Side-chain swaps in a minibinder against an Ipomoea R1-A-like protein

The target was the late blight resistance protein R1-A-like from Ipomoea, possibly a single domain of it.

Target sequence: MPREITDLVHLRYLALSTISSLYEFRFFKLKKLVTFIVTSWMEKCPLQLPCDILDLPQLRHLHVDKRCSQYLPCLVKKDLQTLYWLKVAISDANPNFEMVPNLRELGIFIEGQLAPSYLGSLVYLHRLEKLKFEVGRVEHFYLPTGFPPNLKKLTLRYTYLPWKEMDTIGKLPHLEVLKLKDFAFCGPTWEPSKQGFRKLKALLISCSNLKHWNASSNHFPVLERLVLRYCWELKQVPIKFAKIGTLNLIVLECCYSSLVSSAMLISSAKSGTLMGKAPLLVRKVGTKVELPIIESSEEEMMKADKSVLKNLKKLFW

Starting binder sequence: MKFEKAKKKKPEKLEFLDDEFLDIDDLDLSNPEFFEWFAGRNGLPFYADEETGTFIALAFDEDD

Predicted complex (target, then binder):
């Protein structure tokens, strides 16, 4: 990449996908930059960034590779709305999220061991709507003692939590989307508490050893979409999910045939009471370029950006 | 266009693809086919540098 790119001092957007180090680039010259994105298309590459990217005066959206650790600023950055990925390690000072008070999206990449109180300032993120945790090399991950009060979307990946900790997440009063990726929770049995998940519309579980999901409709009263991928031990969707009036999509990828059969039974039970509303669609995915939405739910996804969504799902196989 | 007022237009149209889709992360620009699609979708000029293995999408403020 030519170093002269930092001479384009009027840039507002810069997105890079690279395998080369960017450490010597003078990105601080891009005083008008609003959005900065740096990713790599190669898992093992010498990707590095200069350490002062968050000092850019007009920056609102930063998304950098997890290898490119970022520290929170020493001074308040009111304009920052998106930060991926904040790297947090055992030797780092406690992050003070009061320095980024208007943050709407945050991704935290965790390495090393952390005390449970380490992320205590998350409660000050009153505007945060989306939070992601991904865990690298740790001995033990702990959920934060408090969450952003208005959080709507939560993703956990490689957190290896026991299912009993899900009750803490279920108490989040505004949570609408929950994604549990790659052993985010572990163990054979999940029995949710009676009062959780009041606003949860979408649940994804990917790569899980869950075997017994002891749940009913009152545990997920407004659930609309359920996605289960690579849930190798799960043999049934909870049959009482047939009573969830809002449930309109179940996607199953690389799961037991009994799980698929149970989802079909739920769909049949709901069809018997259908009133011209959106039926429950069940999709099984198991071939090379199979995203369920690409194959048969195009009409359910007819929003202004549907063509974008189809392409994205195709790129993810 | 050395200095232009920002239109209230799509700094967020890239929008980091609001995560309404259960099976897609917002910013998987690590996939080269997705990066090229992303640049085209957002009207960003796309450049490739084979020597460094770098794909570039960039924009200035839109004035029209």
């Amino acid at each position: 990449m030519p170093r002269e790119i930092t001479d384009l001092v009027h840039l507002r957007y810069l997105a890079l996908s690279t395998i080369s180090s960017l450490y010597e680039f003078r990105f601080f010259k891009l005083k008008k930059l609003v959005t900065f994105i740096v990713t790599s298309w190669m898992e093992k590459c010498p990707l590095q960034l200069p350490c002062d990217i968050l000092d850019l005066p007009q920056l609102r959206h930063l998304h950098v590779d997890k290898r490119c650790s970022q520290y929170l600023p020493c001074l308040v950055k009111k304009d920052l709305q998106t930060l991926y990925w904040l790297k947090v390690a055992i030797s780092d000072a406690n992050p003070n999220f009061e320095m980024v008070p208007n943050l709407r999206e945050l991704g935290i990449f965790i390495e090393g061991q952390l005390a449970p109180s380490y992320l205590g300032s998350l409660v000050y993120l009153h505007r945060l709507e989306k939070l992601k945790f991904e865990v690298g090399r740790v001995e033990h991950f702990y959920l934060p003692t408090g969450f952003p009060p208005n959080l709507k979307k939560l993703t956990l990946r490689y957190t290896y939590l026991p299912w009993k900790e899900m009750d803490t997440i279920g108490k989040l009063p505004h949570l609408e989307v929950l994604k549990l990726k790659d052993f985010a929770f572990c163990g054979p049995t999940w029995e949710p508490s009676k009062q959780g998940f009041r606003k949860l519309k979408a649940l994804l579980i990917s790569c899980s050893n869950l075997k017994h999901w002891n749940a009913s409709s009152n545990h997920f009263p407004v659930l609309e979409r359920l996605v289960l991928r690579y849930c190798w031990e799960l043999k049934q969707v909870p049959i009482k999910f047939a009573k969830i009036g809002t449930l309109n999509l179940i996607v199953l990828e690389c799961c037991y045939s009994s799980l698929v059969s149970s989802a079909m039974l739920i769909s049949s039970a709901k069809s018997g009471t259908l009133m011209g509303k959106a039926p429950l669609l069940v999709r099984k995915v198991g071939t090379k370029v199979e995203l369920p939405i690409i194959e048969s739910s195009e009409e359910e996804m007819m929003k202004a950006d549907k063509s974008v969504l189809k392409n994205l799902k195709k790129l993810f196989w | 266009m050395k200095f232009e007022k920002a239109k209230k237009k799509k700094p967020e149209k890239l929008e980091f693809l609001d995560d309404e889709f259960l099976d897609i992360d917002d910013l998987d620009l690590s996939n080269p086919e997705f990066f090229e699609w992303f640049a085209g979708r957002n009207g960003l000029p796309f450049y490739a540098d084979e020597e460094t293995g770098t794909f570039i999408a960039l924009a200035f403020d839109e004035d029209d």

All structures and binding outcomes described here were computed predictions, with no affinity measurements behind them.

Predicted binding with F35S/D49L/I56K worsened sharply relative to the starting design, and the mutant could not be placed reliably on the target. The binder's Phe35 had rested on target Ala15, Leu16 and Ser17, and its Ile56 on target Met1, Ile5 and Leu16, while its Asp49 only grazed the surface. Putting polar groups against this largely nonpolar patch was the likely cost, although no swap was isolated.

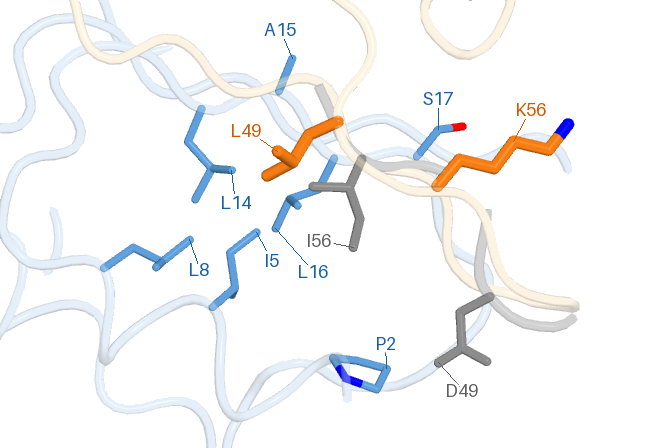
I56K and D49L near target Pro2, Ile5, Leu8 and Leu14 to Ser17, with old side chains gray, new ones orange and target residues blue. In every panel, a dashed line is a polar contact in that particular model; the discussion ignores those that don't recur across predictions.

As a variant of the starting design, F35V/L44Y was predicted to be a weaker binder, with no dependable pose. Binder Leu44 had made no stable contact. Valine may have been too short to cover the patch under binder Phe35, but the added tyrosine could also have interfered.

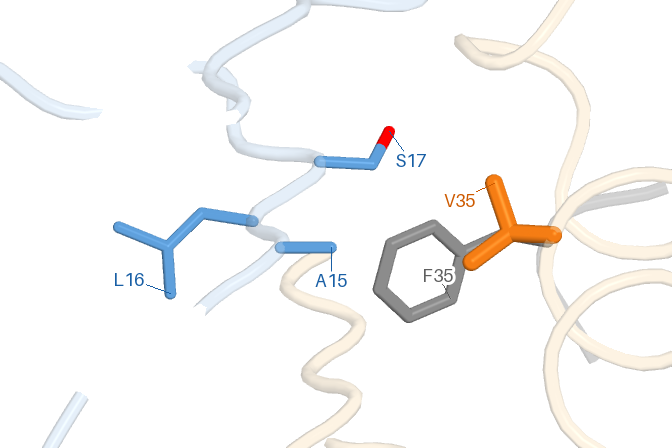
F35V beside target Ala15, Leu16 and Ser17.

When I24D/T54Q was introduced, modelled binding was weakened and the placement became uncertain. Binder Thr54 had lain against target Thr18 and hydrogen-bonded to it, whereas binder Ile24 had no consistent partner. The longer glutamine may have spoiled that short-range fit, though the new charge could have contributed.

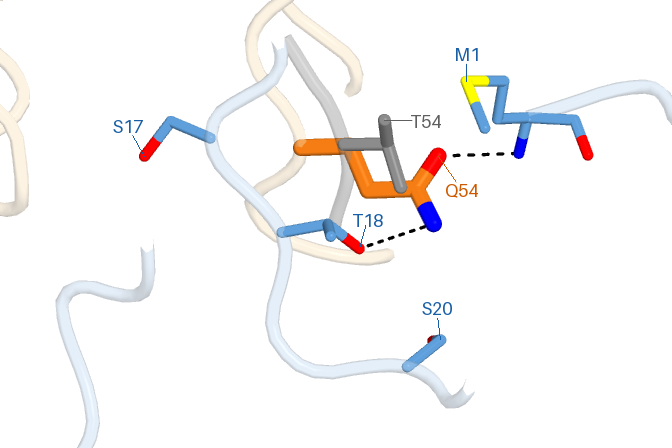
T54Q with target Met1, Ser17, Thr18 and Ser20.

Predicted binding with A59W held, and the starting design remained the current lead. The backbone hydrogen bonds to target Arg12 and Tyr13 survived a shift in pose, while packing moved from Tyr13 to Arg12. A position held through its backbone could apparently accommodate extra bulk without benefiting from it.

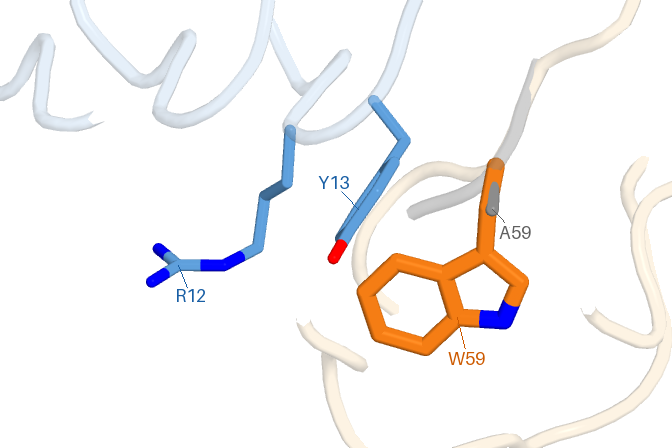
A59W beside target Arg12 and Tyr13.

The F60L mutant was a stronger predicted binder and became the current lead. Phenylalanine had touched target Leu8, His10 and Leu11, and leucine kept only Leu11. The pose shifted, however, bringing binder Phe16 onto target Val251, binder Leu44 onto target Tyr13, and binder Asp23 into a salt bridge with target Lys130. The smaller residue may have allowed better overall seating, despite a lost salt bridge to target Arg12.

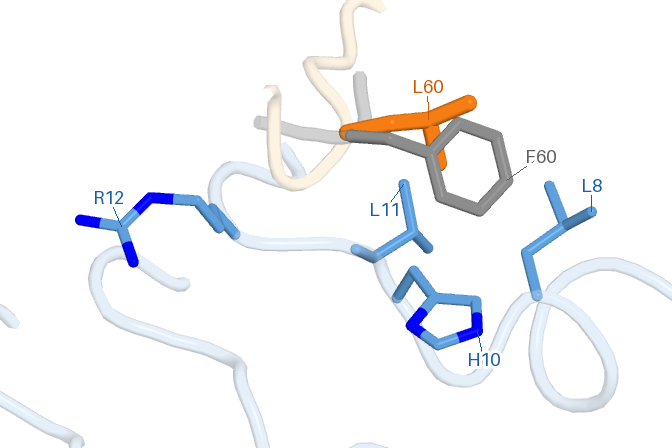
F60L with target Leu8, His10, Leu11 and Arg12.

When L17Y was introduced into the current lead, computed binding improved, and the swap was kept. Leucine had contacted target Val227, and tyrosine reached Val251 as well. The broader ring plausibly covered more of this nonpolar surface.

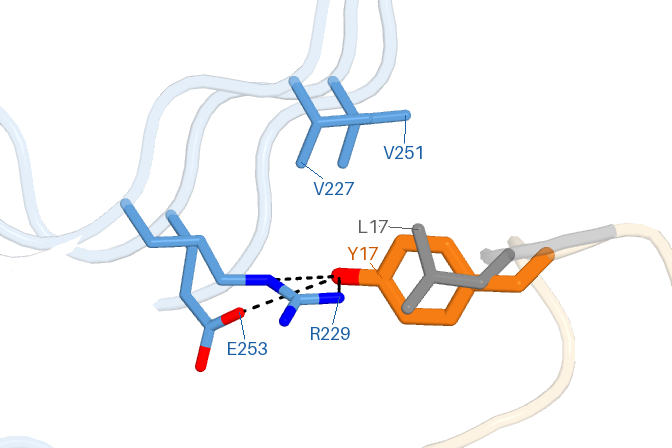
L17Y with target Val227, Arg229, Val251 and Glu253.

Predicted binding with E4Q/G43D improved, and both swaps were carried forward. Neither loop position engaged the target consistently before or after. Binder Leu58 and Asp61 gained contacts with target Ile5 and His10, respectively, but how the swaps helped was unclear.

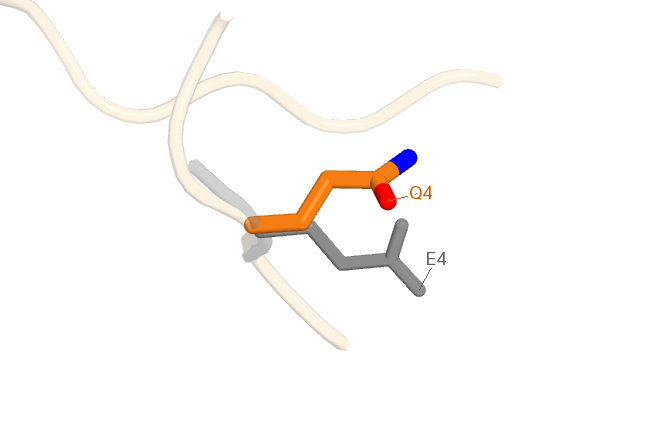
E4Q, with no target residue close enough to draw.

As a variant of the current lead, L44M was a weaker binder in the prediction and was dropped. Both side chains lay against target Tyr13, and binder Tyr17 even gained a hydrogen bond to target Glu253. The contacts did not explain the decline, although flexible methionine may have fitted the ring less snugly than branched leucine.

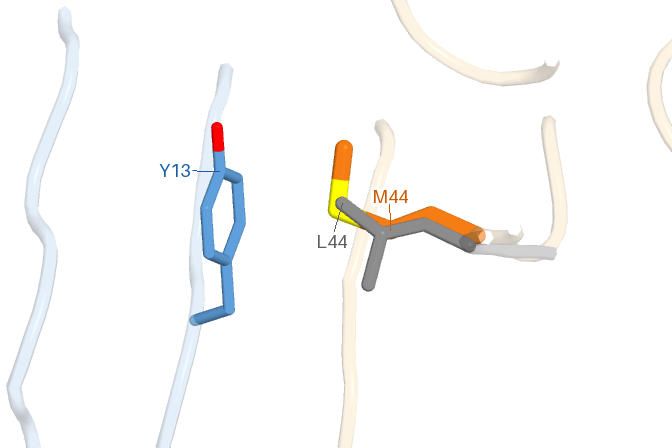
L44M beside target Tyr13.

Introducing L29F left modelled binding essentially unchanged, and the swap was not retained. A backbone hydrogen bond to target Ser17 gave way to packing against target Ser17 and Thr39. Gains and losses here and elsewhere appeared to cancel.

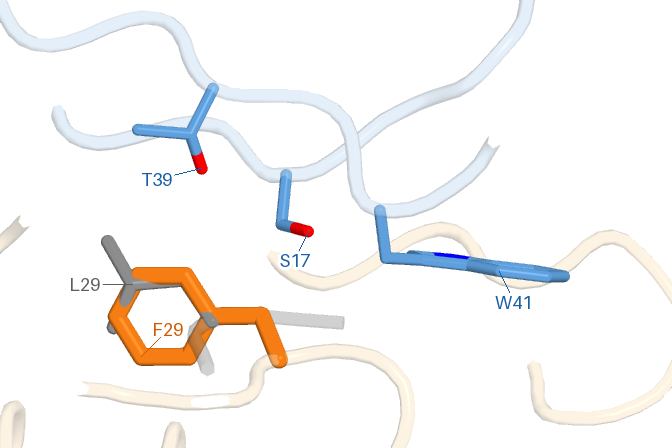
L29F with target Ser17, Thr39 and Trp41.

Predicted binding with E12L/F16D/Y17F/L29F worsened greatly, leaving no trustworthy pose. Binder Phe16 had leaned on target Arg283 and binder Tyr17 on target Val227, while binder Glu12 had no regular contact. Since L29F alone was neutral, suspicion fell on the other swaps or their combination. Aspartate can pair with arginine, but probably could not replace the broad face of a ring.

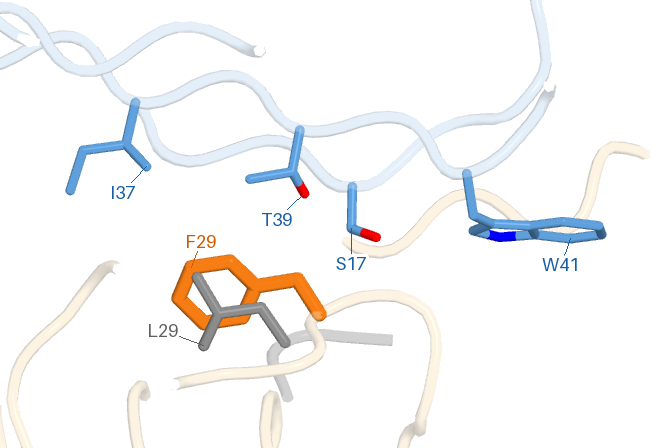
L29F in the combined mutant, with target Ser17, Ile37, Thr39 and Trp41.

The F16L/F21Y/S30T/F35N mutant was predicted to be a far weaker binder and had no well-defined placement. Binder Phe21 had nestled among target Val177, Lys179, Ala202 and Leu204, where an added hydroxyl might be costly to bury. The other swaps altered residues touching target Arg283, Trp41, Ala15 and Ser17, so no single cause could be assigned.

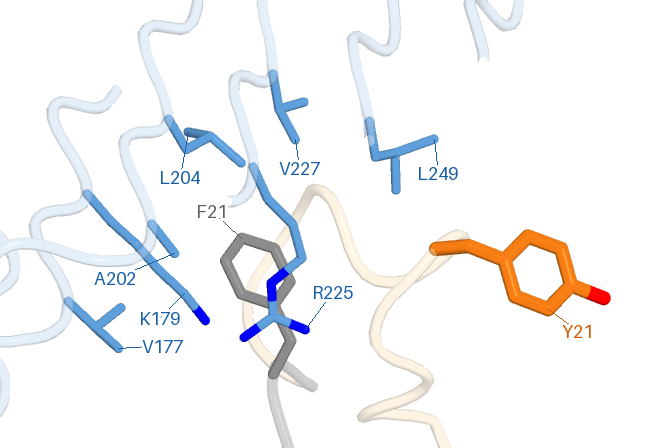
F21Y laid onto the earlier design's pose, near target Val177, Lys179, Ala202, Leu204 and Val227.

When P32E was introduced, computed binding was greatly weakened and no reliable pose emerged. Binder Pro32 had no persistent target contact in the current lead, so lost packing offered no explanation. The proline may instead have helped shape the binder's helix in this sequence context.

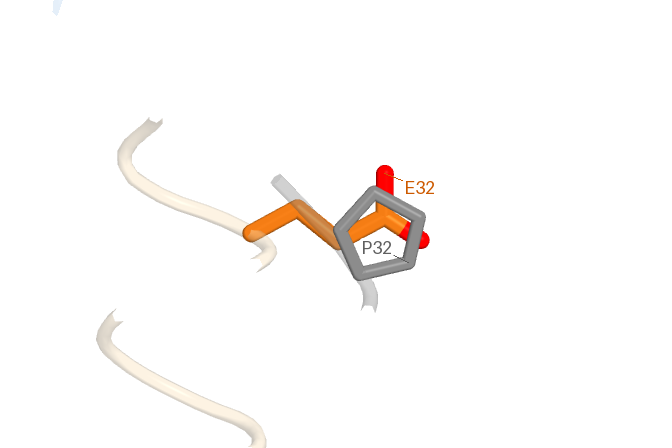
P32E laid onto the earlier design's pose, with no target residue near enough to draw.

Predicted binding with D28M/L44V worsened markedly, again without a credible pose. Binder Asp28 had only brushed target Trp41, while binder Leu44 had rested on target Tyr13. Valine may have fallen short of that ring, but its effect could not be separated from the loss of the aspartate.

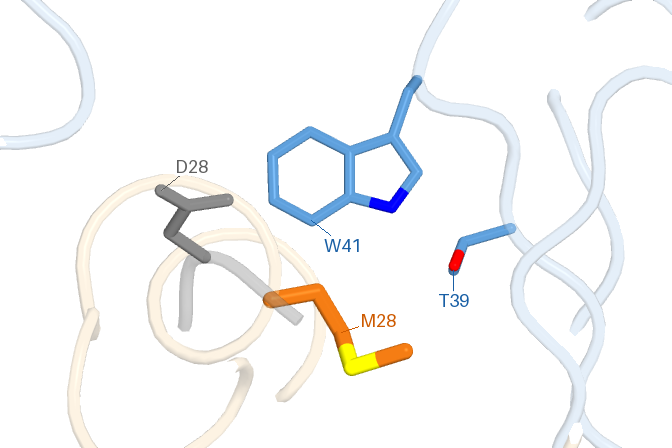
D28M near target Thr39 and Trp41.

As a variant of the current lead, K13S/F55K/D61W was a stronger predicted binder and replaced it. Binder Trp61 kept the backbone bond to target His10 and gave up salt bridges to target Arg12 and Lys32. It still lay against both residues, reached target Val34 and hydrogen-bonded to the Lys32 backbone. Binder Lys55 retained only backbone pairing with target Ser17, and binder Ser13 lost the contact with target Trp317. The tryptophan's new contacts may have helped, but that swap was not tested alone.

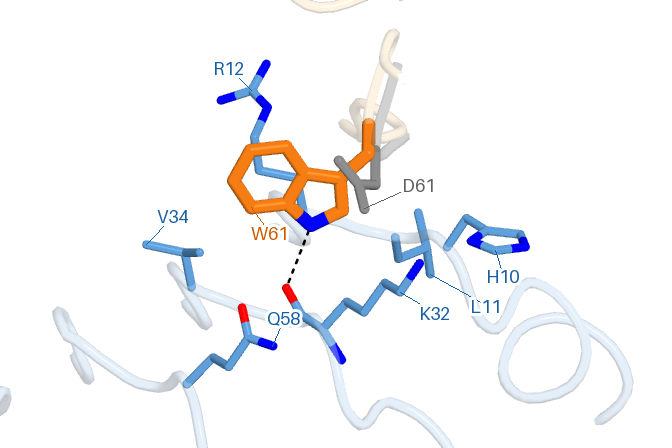
D61W with target His10, Arg12, Lys32 and Val34.

Introducing P45L weakened modelled binding, and the current lead stood. Neither residue at this binder strand position contacted the target steadily. Elsewhere, binder Phe21, Asp23 and Ile24 lost contacts with target Val177, Lys179 and His63, respectively, while binder Tyr17 and Phe35 gained packing, suggesting an indirect rearrangement.

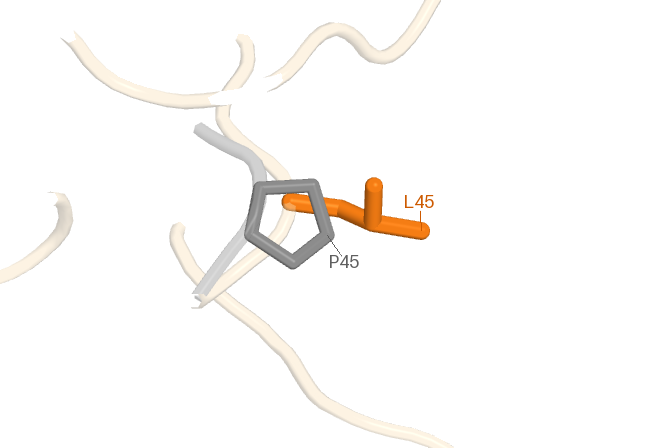
P45L, with no target residue within drawing distance.

Predicted binding with P32E/W61D worsened severely, and the mutant was set aside. Binder position 32 still had no stable partner, and Asp61 exchanged the tryptophan's packing for a salt bridge to target Lys32. Binder Phe16, Tyr17 and Phe21 lost their packing against target Arg283, Val227 and Lys179, respectively, although other loop contacts formed. The earlier P32E result suggested that this swap contributed.

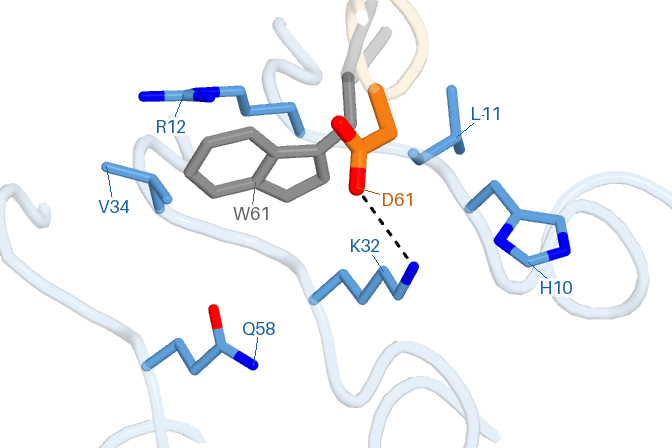
W61D with target His10, Arg12, Lys32 and Val34.

The P32E/F34E/P45L/W61D mutant was a stronger predicted binder than the current lead and succeeded it. Binder positions 32, 34 and 45 had no lasting target contacts before or after. Binder Asp61 kept its backbone bond to target His10, lay against target His10, Arg12 and Lys32, and formed a salt bridge with that lysine. Target Ala15 now met binder Phe35 instead of Phe38. Adding F34E/P45L thus reversed the preceding result, even though P45L alone had been unfavorable. The contacts did not explain this; a change in the binder's own packing was possible, but F34E was never tested by itself.

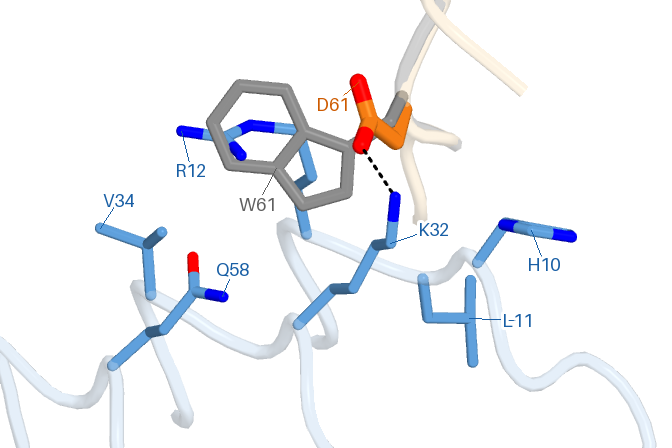
W61D within P32E/F34E/P45L/W61D, near target His10, Arg12, Lys32 and Val34.

This last mutant was the best design overall and was predicted to bind far better than the start. It carried E4Q/K13S/L17Y/P32E/F34E/G43D/P45L/F55K/F60L, with position 61 restored to aspartate.

Final binder sequence: MKFQKAKKKKPESLEFYDDEFLDIDDLDLSNEEEFEWFAGRNDLLFYADEETGTKIALALDEDD

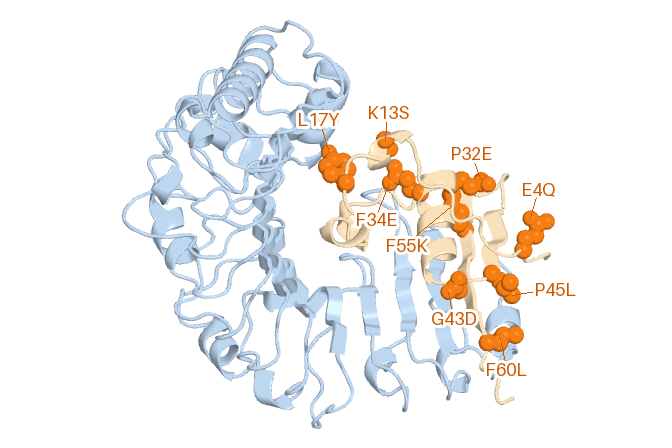
The final complex, with the target pale blue, the binder pale orange and side chains that differ from the start as orange spheres.

Overall, the predictions favored a binder whose residues 55, 57, 59 and 61 paired backbone to backbone with the target between His10 and Ser17. Along this stretch they favored threonine at binder position 54 against target Thr18, and aliphatic residues at 56, 58 and 60 against target Ile5, Leu11 and Leu16, with leucine preferred to phenylalanine at 60. Binder positions 55, 59 and 61 accepted quite different side chains, depending on context. In the binder's long loop, the favored designs placed aromatic rings at 16, 17 and 21 on the surface around target Arg283, Val227 and Leu204, and aspartates at 23, 25 and 26 opposite target lysines. They also kept binder Phe35 over target Ala15 and Ser17, and binder Leu44 on target Tyr13. The predictions disfavored methionine at binder position 44 and combinations that made positions 16, 35 or 56 smaller or more polar. Swaps without direct contacts also mattered: replacing binder Pro32 or Pro45 was unfavorable singly and was favored only in a combination that included F34E.